Target, the kinase-associated protein KapB from Bacilli: MAEFEKGALVKAHYKTGIYVGEVVEDRNRFYLVKILAVDKHPMQGDLHNPGQTEDVFFHQRKALSFNEKANVQKEAVHPFEEDTVPDYEASLKQAVEKLKTKLTRRETEFNQNAKQQLEDLESQYFKS

Starting nanobody: EVQLVESGGGLVQAGDSLRLSCTASGRTIDDFAVAWFRQAPGKEREFVSVIRHRYRVRDYADSVRGRFSISADSAKNTVYLQMNSLKPEDTAVYYCAVDLSKSGGIPREPKKYTHWGQGTQVTVSS

Modelled complex:
Amino acid sequence: MAEFEKGALVKAHYKTGIYVGEVVEDRNRFYLVKILAVDKHPMQGDLHNPGQTEDVFFHQRKALSFNEKANVQKEAVHPFEEDTVPDYEASLKQAVEKLKTKLTRRETEFNQNAKQQLEDLESQYFKS
Amino acid sequence: EVQLVESGGGLVQAGDSLRLSCTASGRTIDDFAVAWFRQAPGKEREFVSVIRHRYRVRDYADSVRGRFSISADSAKNTVYLQMNSLKPEDTAVYYCAVDLSKSGGIPREPKKYTHWGQGTQVTVSS
Repeated sequence: MAEFEKGALVKAHYKTGIYVGEVVEDRNRFYLVKILAVDKHPMQGDLHNPGQTEDVFFHQRKALSFNEKANVQKEAVHPFEEDTVPDYEASLKQAVEKLKTKLTRRETEFNQNAKQQLEDLESQYFKS
Repeated sequence: EVQLVESGGGLVQAGDSLRLSCTASGRTIDDFAVAWFRQAPGKEREFVSVIRHRYRVRDYADSVRGRFSISADSAKNTVYLQMNSLKPEDTAVYYCAVDLSKSGGIPREPKKYTHWGQGTQVTVSS
């Protein structure tokens, strides 16, 4: 398991999303990570029953914001292996598009509901 | 071109400490991953530790975690491996190696490393 010092650039897995961030503090079992970019947008819907709509309250989950800080379990923090940190807004747009593409590959009720939530989030992120 | 010179090996007794040095020339150690590998007779090269000083990240094989410590001195262009509480099973030729990629990666696989030192022998007697 890699060990990161304060200031290290990392990829952090947090509540089904994946982010590029900077380690701010070592908190024993966690790193406090400051978010710099979105690599993978969080899944929509119930995290306890993924892919199921029975007895599911569909939850909308925003990606973490630029410079937001999160406690990430050390096992979920990995080296940032790329040359440069992407622009936050560009990375968010790309992450939203990737998830929309994934959700349209199969026409399930879950995917349709998740896509609606993501499209609503998209309108909130990128107001014209 | 990067060239690597290891030093600090020797014959010691179980429980002793040694510090290995890997001095690079041609490029700053801040620009690449620097790793230690070891090879005992009849065995394959085994990952020991790695540092990317610029990226503030390091890693250790489980067999040495807590006993060995990797560090860097950019002014001397040198990476150190402090080996404490040495055991007979630590006996091996220790190699310094570099991965010249500019990513923050800290690979454990020897094939990812393109430049290697000639090795320094560490022998730990019981």

Both chains are numbered sequentially, without an antibody numbering scheme. The site joins two stretches of KapB, M1 to A8 and P79 to D83, which mix strand and loop and are rich in acidic residues. The nanobody meets the first mainly through CDR2, with R56 and R58 hydrogen-bonding backbone to backbone with target E5 and E3, and through framework residues Y60 and R65. Its CDR3 lies against the second. All structures and outcomes here are computed by a prediction model, and none is measured.

Each step makes replacements in the best design so far and is judged against it.

Problem. In CDR2, R56 pairs with the backbone of target E5 and rests against E5, G7 and A8, while V57 sits on target F4. What does R56I+V57T do?

Solution. It is predicted to impair binding severely, and the model cannot place the nanobody with confidence. Both side chains change at the backbone pairing, so their effects cannot be separated here.

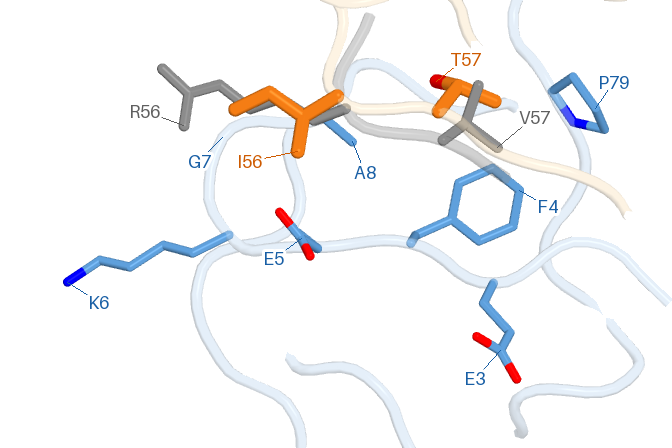
R56I+V57T near target E3 to A8 and P79, with old side chains gray, new ones orange and target residues blue. Throughout, dashed lines are the polar contacts of just the one model drawn; only those that persist from model to model count as bonds in the text.

Problem. With the same contacts to target E5, G7 and A8 at stake, how does R56D fare?

Solution. It is far inferior by the score, with no reliable pose. Aspartate is probably too short to cover that surface, and it brings a negative charge close to target E5.

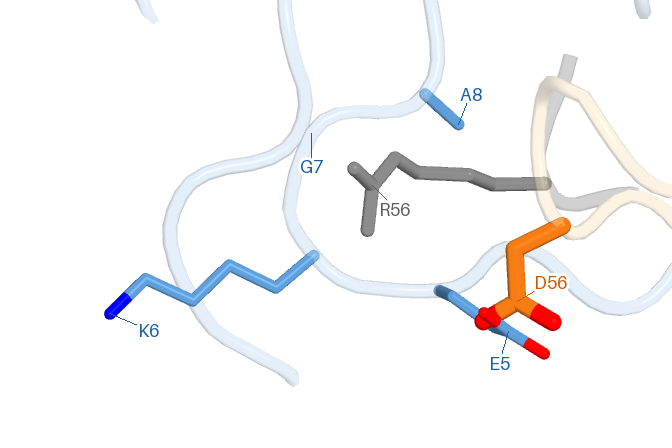
R56D laid onto the earlier design's pose, beside target E5, K6, G7 and A8.

Problem. G105, in CDR3, only grazes target F80 and E81. What follows from G105R?

Solution. The variant comes out ahead in the prediction and is carried forward. R105 lies against target E81, and nanobody R56 gains a hydrogen bond to the backbone of target K6. A long, positive side chain plausibly suits this acidic loop, although no salt bridge appears.

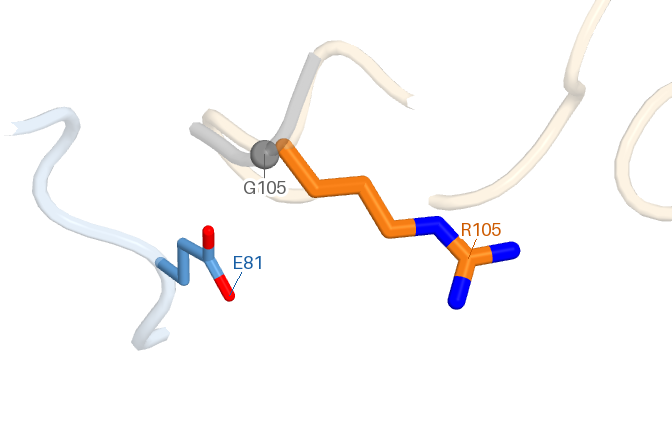
G105R beside target E81.

Problem. R56 now adds the K6 bond and a salt bridge with target E5 to its original contacts. K102, in CDR3, just brushes target D83. What is the effect of R56G+K102L?

Solution. The pair falls far behind in the prediction, and its placement is uncertain. Glycine gives up every side-chain contact at 56, a likely cause, though K102L may contribute.

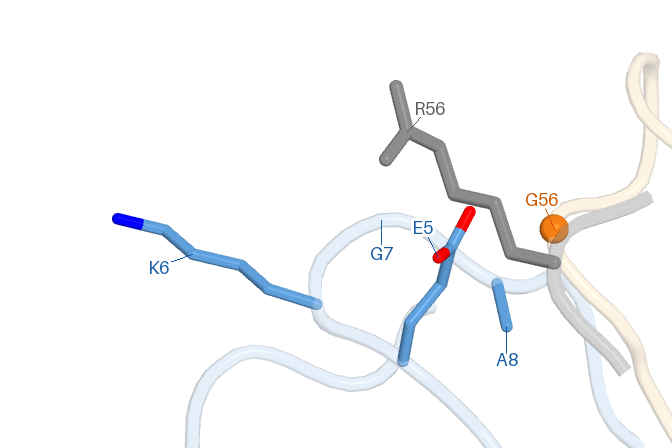
R56G with target E5, K6, G7 and A8.

Problem. D59, in CDR2, rests on target A2, and G104, in CDR3, lightly touches target P79, F80 and E81. How does D59N+G104D compare?

Solution. It is much inferior by the score and yields no trustworthy complex. Position 59 loses its charge, while 104 gains an acid near target E81 and loses glycine's backbone freedom. Either replacement could be responsible.

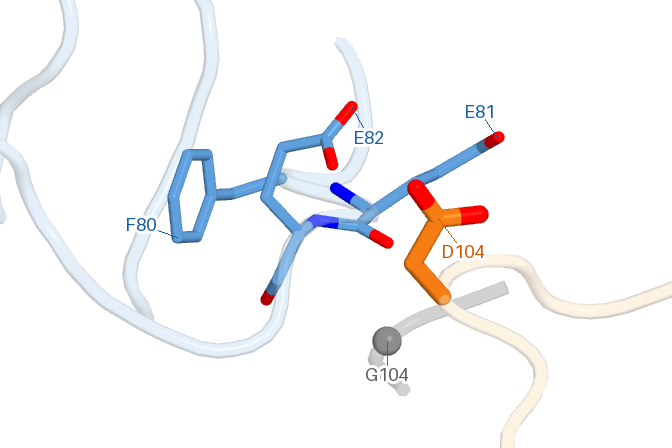
G104D laid onto the earlier design's pose, near target F80, E81 and E82.

Problem. Further along CDR3, R108 hardly reaches target M1, and K112 has no lasting contact with KapB. What happens with R108Y+K112E?

Solution. This step is predicted to improve binding, and both replacements are kept. Neither new residue holds a steady contact with KapB. Elsewhere, nanobody D59 gains packing on target M1 and a hydrogen bond to the A2 backbone, S103 bonds to the target E81 backbone, and I106 eases away from target P79. The benefit may be indirect, through the shape of CDR3, and cannot be assigned to one replacement.

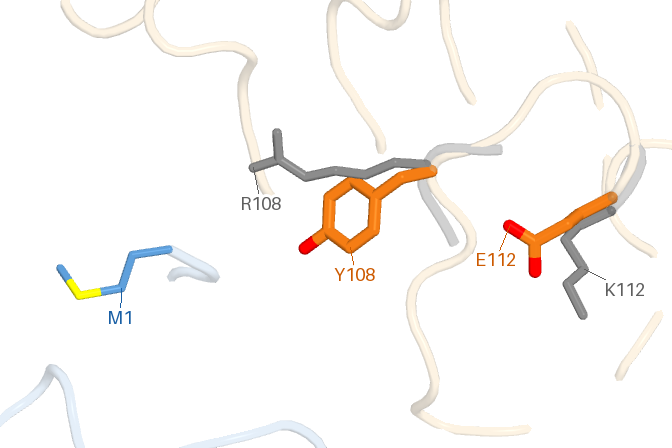
R108Y+K112E, shown with target M1.

Problem. K102 makes only glancing contact with target D83. What does reversing its charge with K102E do?

Solution. The two designs come out about level in the prediction, so K102 stays. E102 has no consistent target contact, and the hydrogen bonds from nanobody R56 to target K6 and from S103 to target E81 disappear. Position 102 seems too peripheral for its charge to matter much.

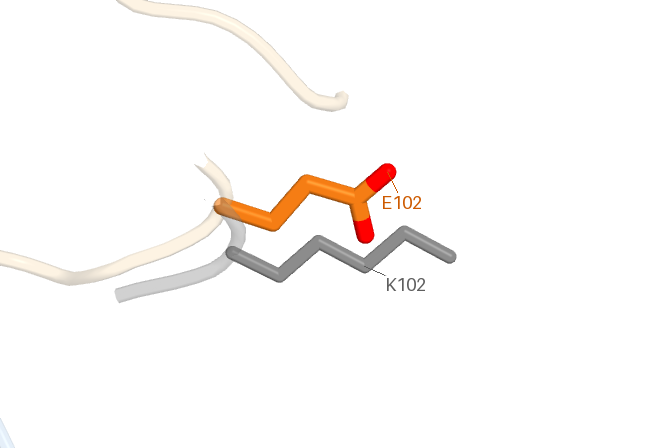
K102E, with no target residue close enough to be drawn.

Problem. D59 now lies against target M1 and A2 and hydrogen-bonds to the backbone of both. How does D59M fare?

Solution. It is predicted to impair binding greatly, leaving no dependable pose. Methionine can pack, but it is a poor substitute for a carboxylate accepting hydrogen bonds, which is probably what the start of the target chain requires.

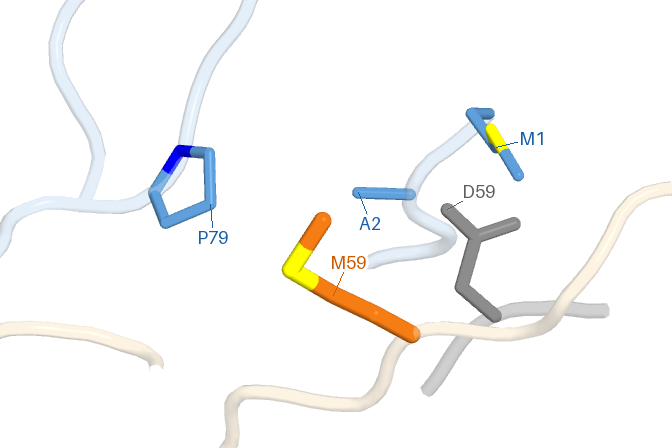
D59M near target M1, A2 and P79.

Problem. R56 spans target E5, G7 and A8 and bonds to the backbones of E5 and K6. What is the result of R56Y?

Solution. By the score it is far inferior, and the model settles on no convincing arrangement. Size alone is apparently insufficient, since a rigid, neutral ring lacks arginine's flexibility, charge and several hydrogen-bond donors.

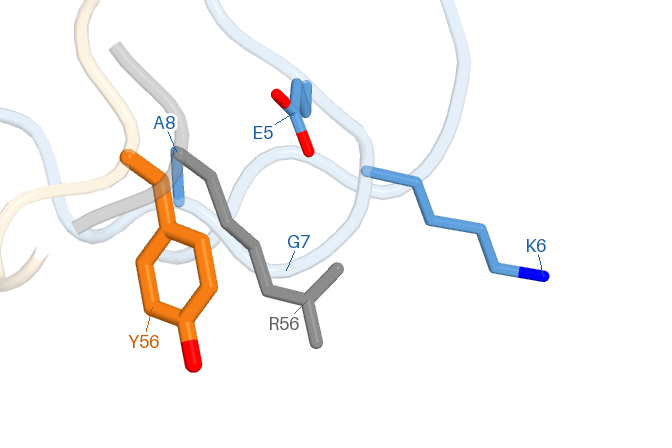
R56Y beside target E5, K6, G7 and A8.

Problem. Take that same R56, lying across target E5 to A8. What does R56I do when V57 is left in place?

Solution. It also comes out far behind, with no confident placement. Isoleucine suits strand-like backbones, but it probably falls short of arginine's reach and has no polar tip. This replacement could by itself account for the earlier R56I+V57T result, so the effect of V57T remains unknown.

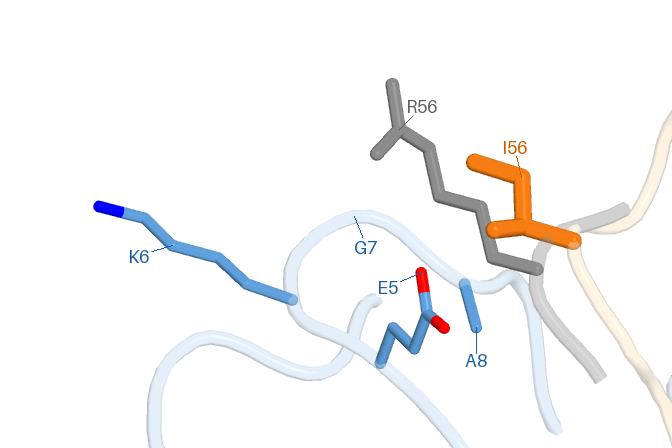
R56I with target E5, K6, G7 and A8.

Problem. V57 sits against target F4, between the two backbone-paired CDR2 residues. What follows from V57R?

Solution. The prediction puts it far behind and offers no reliable complex. Compact, hydrophobic valine probably fits against the phenylalanine where a long, charged side chain cannot, even with acidic residues nearby.

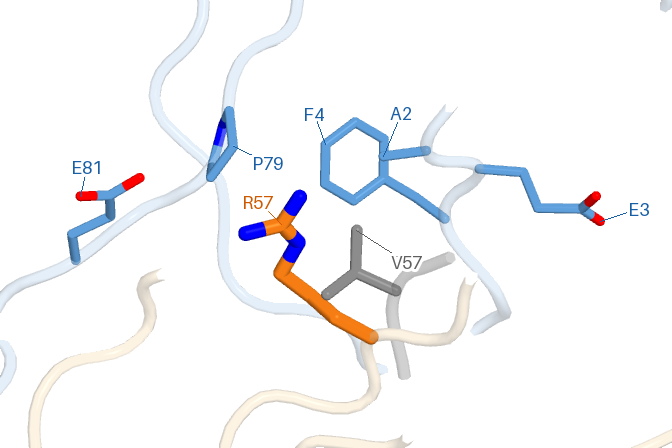
V57R among target A2, E3, F4, P79 and E81.

Problem. S103, in CDR3, hydrogen-bonds to the backbone of target E81. How does S103R compare?

Solution. It is inferior by the score. R103 loses the bond and only skims E81, although nanobody R58 gains packing on target E5. A short side chain with a hydroxyl seems better placed here than a long, positive one.

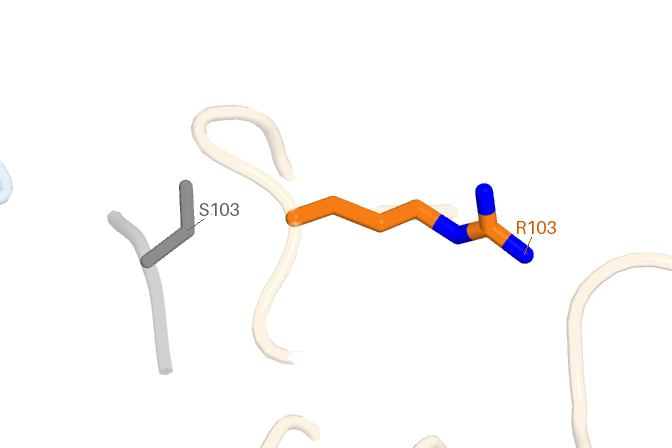
S103R, with the old binder laid onto the new pose and no target residue close enough to be drawn.

Problem. S103 has its bond to the target E81 backbone, and I106, also in CDR3, scarcely touches target P79. What is the effect of S103T+I106L?

Solution. The pair is superior by the score and becomes the best design so far. T103 retains a hydroxyl and the bond to E81, while L106 lightly touches target A2. These similar contacts do not explain the gain, and neither replacement can be credited alone.

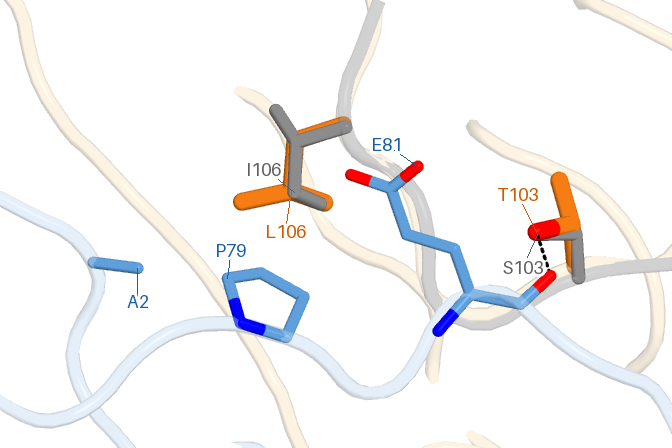
S103T+I106L near target A2, P79 and E81.

Problem. D59 still packs against target M1 and A2 and bonds to their backbones. What happens with D59Y?

Solution. It trails by a wide margin in the prediction, without a credible pose. Tyrosine can hydrogen-bond, but its hydroxyl sits at the end of a bulky, uncharged ring. Together with D59M, this suggests that the position needs a short, acidic side chain.

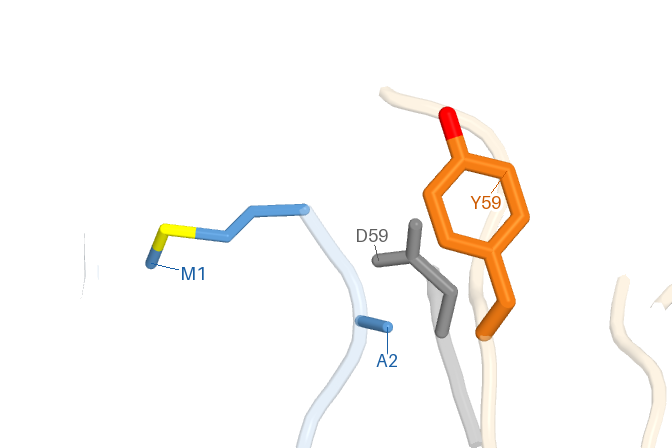
D59Y beside target M1 and A2.

Problem. R56 retains its contacts along target E5 to A8, and R105 rests on target E81. How does R56E+R105K fare?

Solution. It is predicted to impair binding sharply, and the pose is unresolved. Glutamate near target E5 is the likelier cause, given the other results at 56. R105K preserves the charge, but its own effect is unknown.

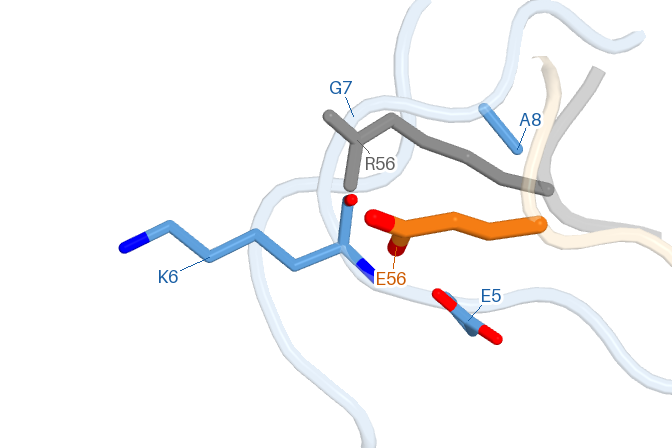
R56E laid onto the earlier design's pose, with target E5, K6, G7 and A8.

Problem. R105 lies against target E81. What does R105Y do?

Solution. It comes out behind in the prediction. Y105 still packs against E81, so contact alone does not explain the difference. Arginine's advantage over both glycine and tyrosine suggests that positive charge or flexible reach helps beside this glutamate.

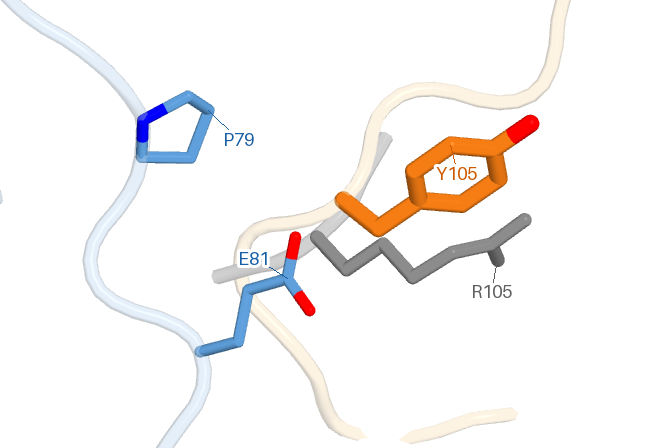
R105Y near target P79 and E81.

Problem. Y55, in CDR2, makes only slight contact with target A8. What is the result of Y55R?

Solution. It is predicted to improve binding and is kept. R55 hydrogen-bonds to the backbones of target F80 and E82 and forms a salt bridge with target D83. In CDR3, G104 pairs with the target E81 backbone and L106 settles on target P79, while T103 loses its bond to E81. The gain probably arises because arginine lets CDR2 grip the acidic loop as well as the first stretch of KapB.

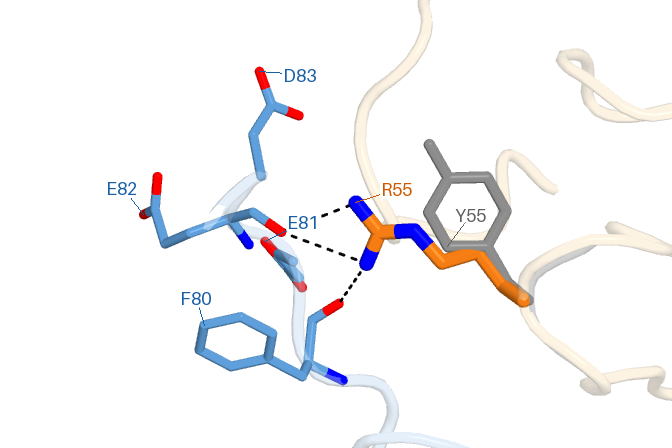
Y55R with target F80, E81, E82 and D83.

The best design overall carries Y55R+S103T+G105R+I106L+R108Y+K112E. It is far superior to the starting nanobody by the score, and its interface is modelled with confidence.

Final nanobody: EVQLVESGGGLVQAGDSLRLSCTASGRTIDDFAVAWFRQAPGKEREFVSVIRHRRRVRDYADSVRGRFSISADSAKNTVYLQMNSLKPEDTAVYYCAVDLSKTGRLPYEPKEYTHWGQGTQVTVSS

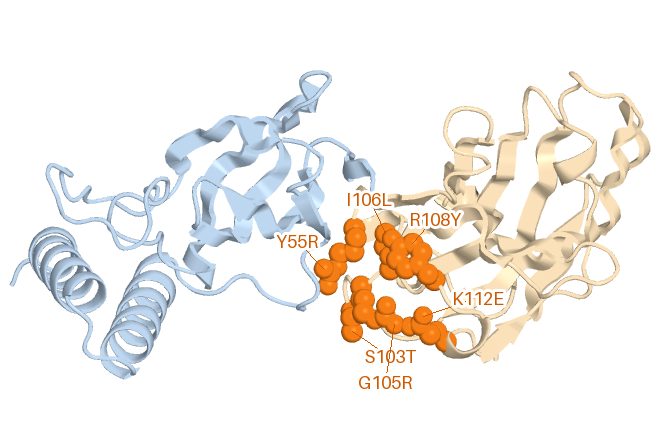
The whole final complex, with the target pale blue, the binder pale orange and side chains that differ from the start as orange spheres.

Against KapB, the predictions favor a CDR2 that pairs with the backbone of target E3 and E5 and keeps particular side chains along that strand. They favor arginine at nanobody position 56 to cover target E5 to A8, compact hydrophobic valine at 57 against target F4, and aspartate at 59 for the backbones of target M1 and A2. Nanobody R58 and R65 form salt bridges with target E5 and E3 respectively, and Y60 rests on E3, though these three positions are never varied.

At the target's acidic loop, the predictions favor arginine at nanobody positions 55 and 105, reaching target D83 and E81, and a small hydroxyl side chain at 103. Nanobody G104 and L106 supply backbone pairing and hydrophobic packing, but their individual value is untested, as is that of Y108 and E112. The predictions argue against replacing R56, putting a large neutral residue at 59, or using tyrosine at 105. They also discourage adding arginine merely because the site is acidic: it loses ground at 57 and 103, and seems to help where it can extend toward the loop without displacing a useful contact.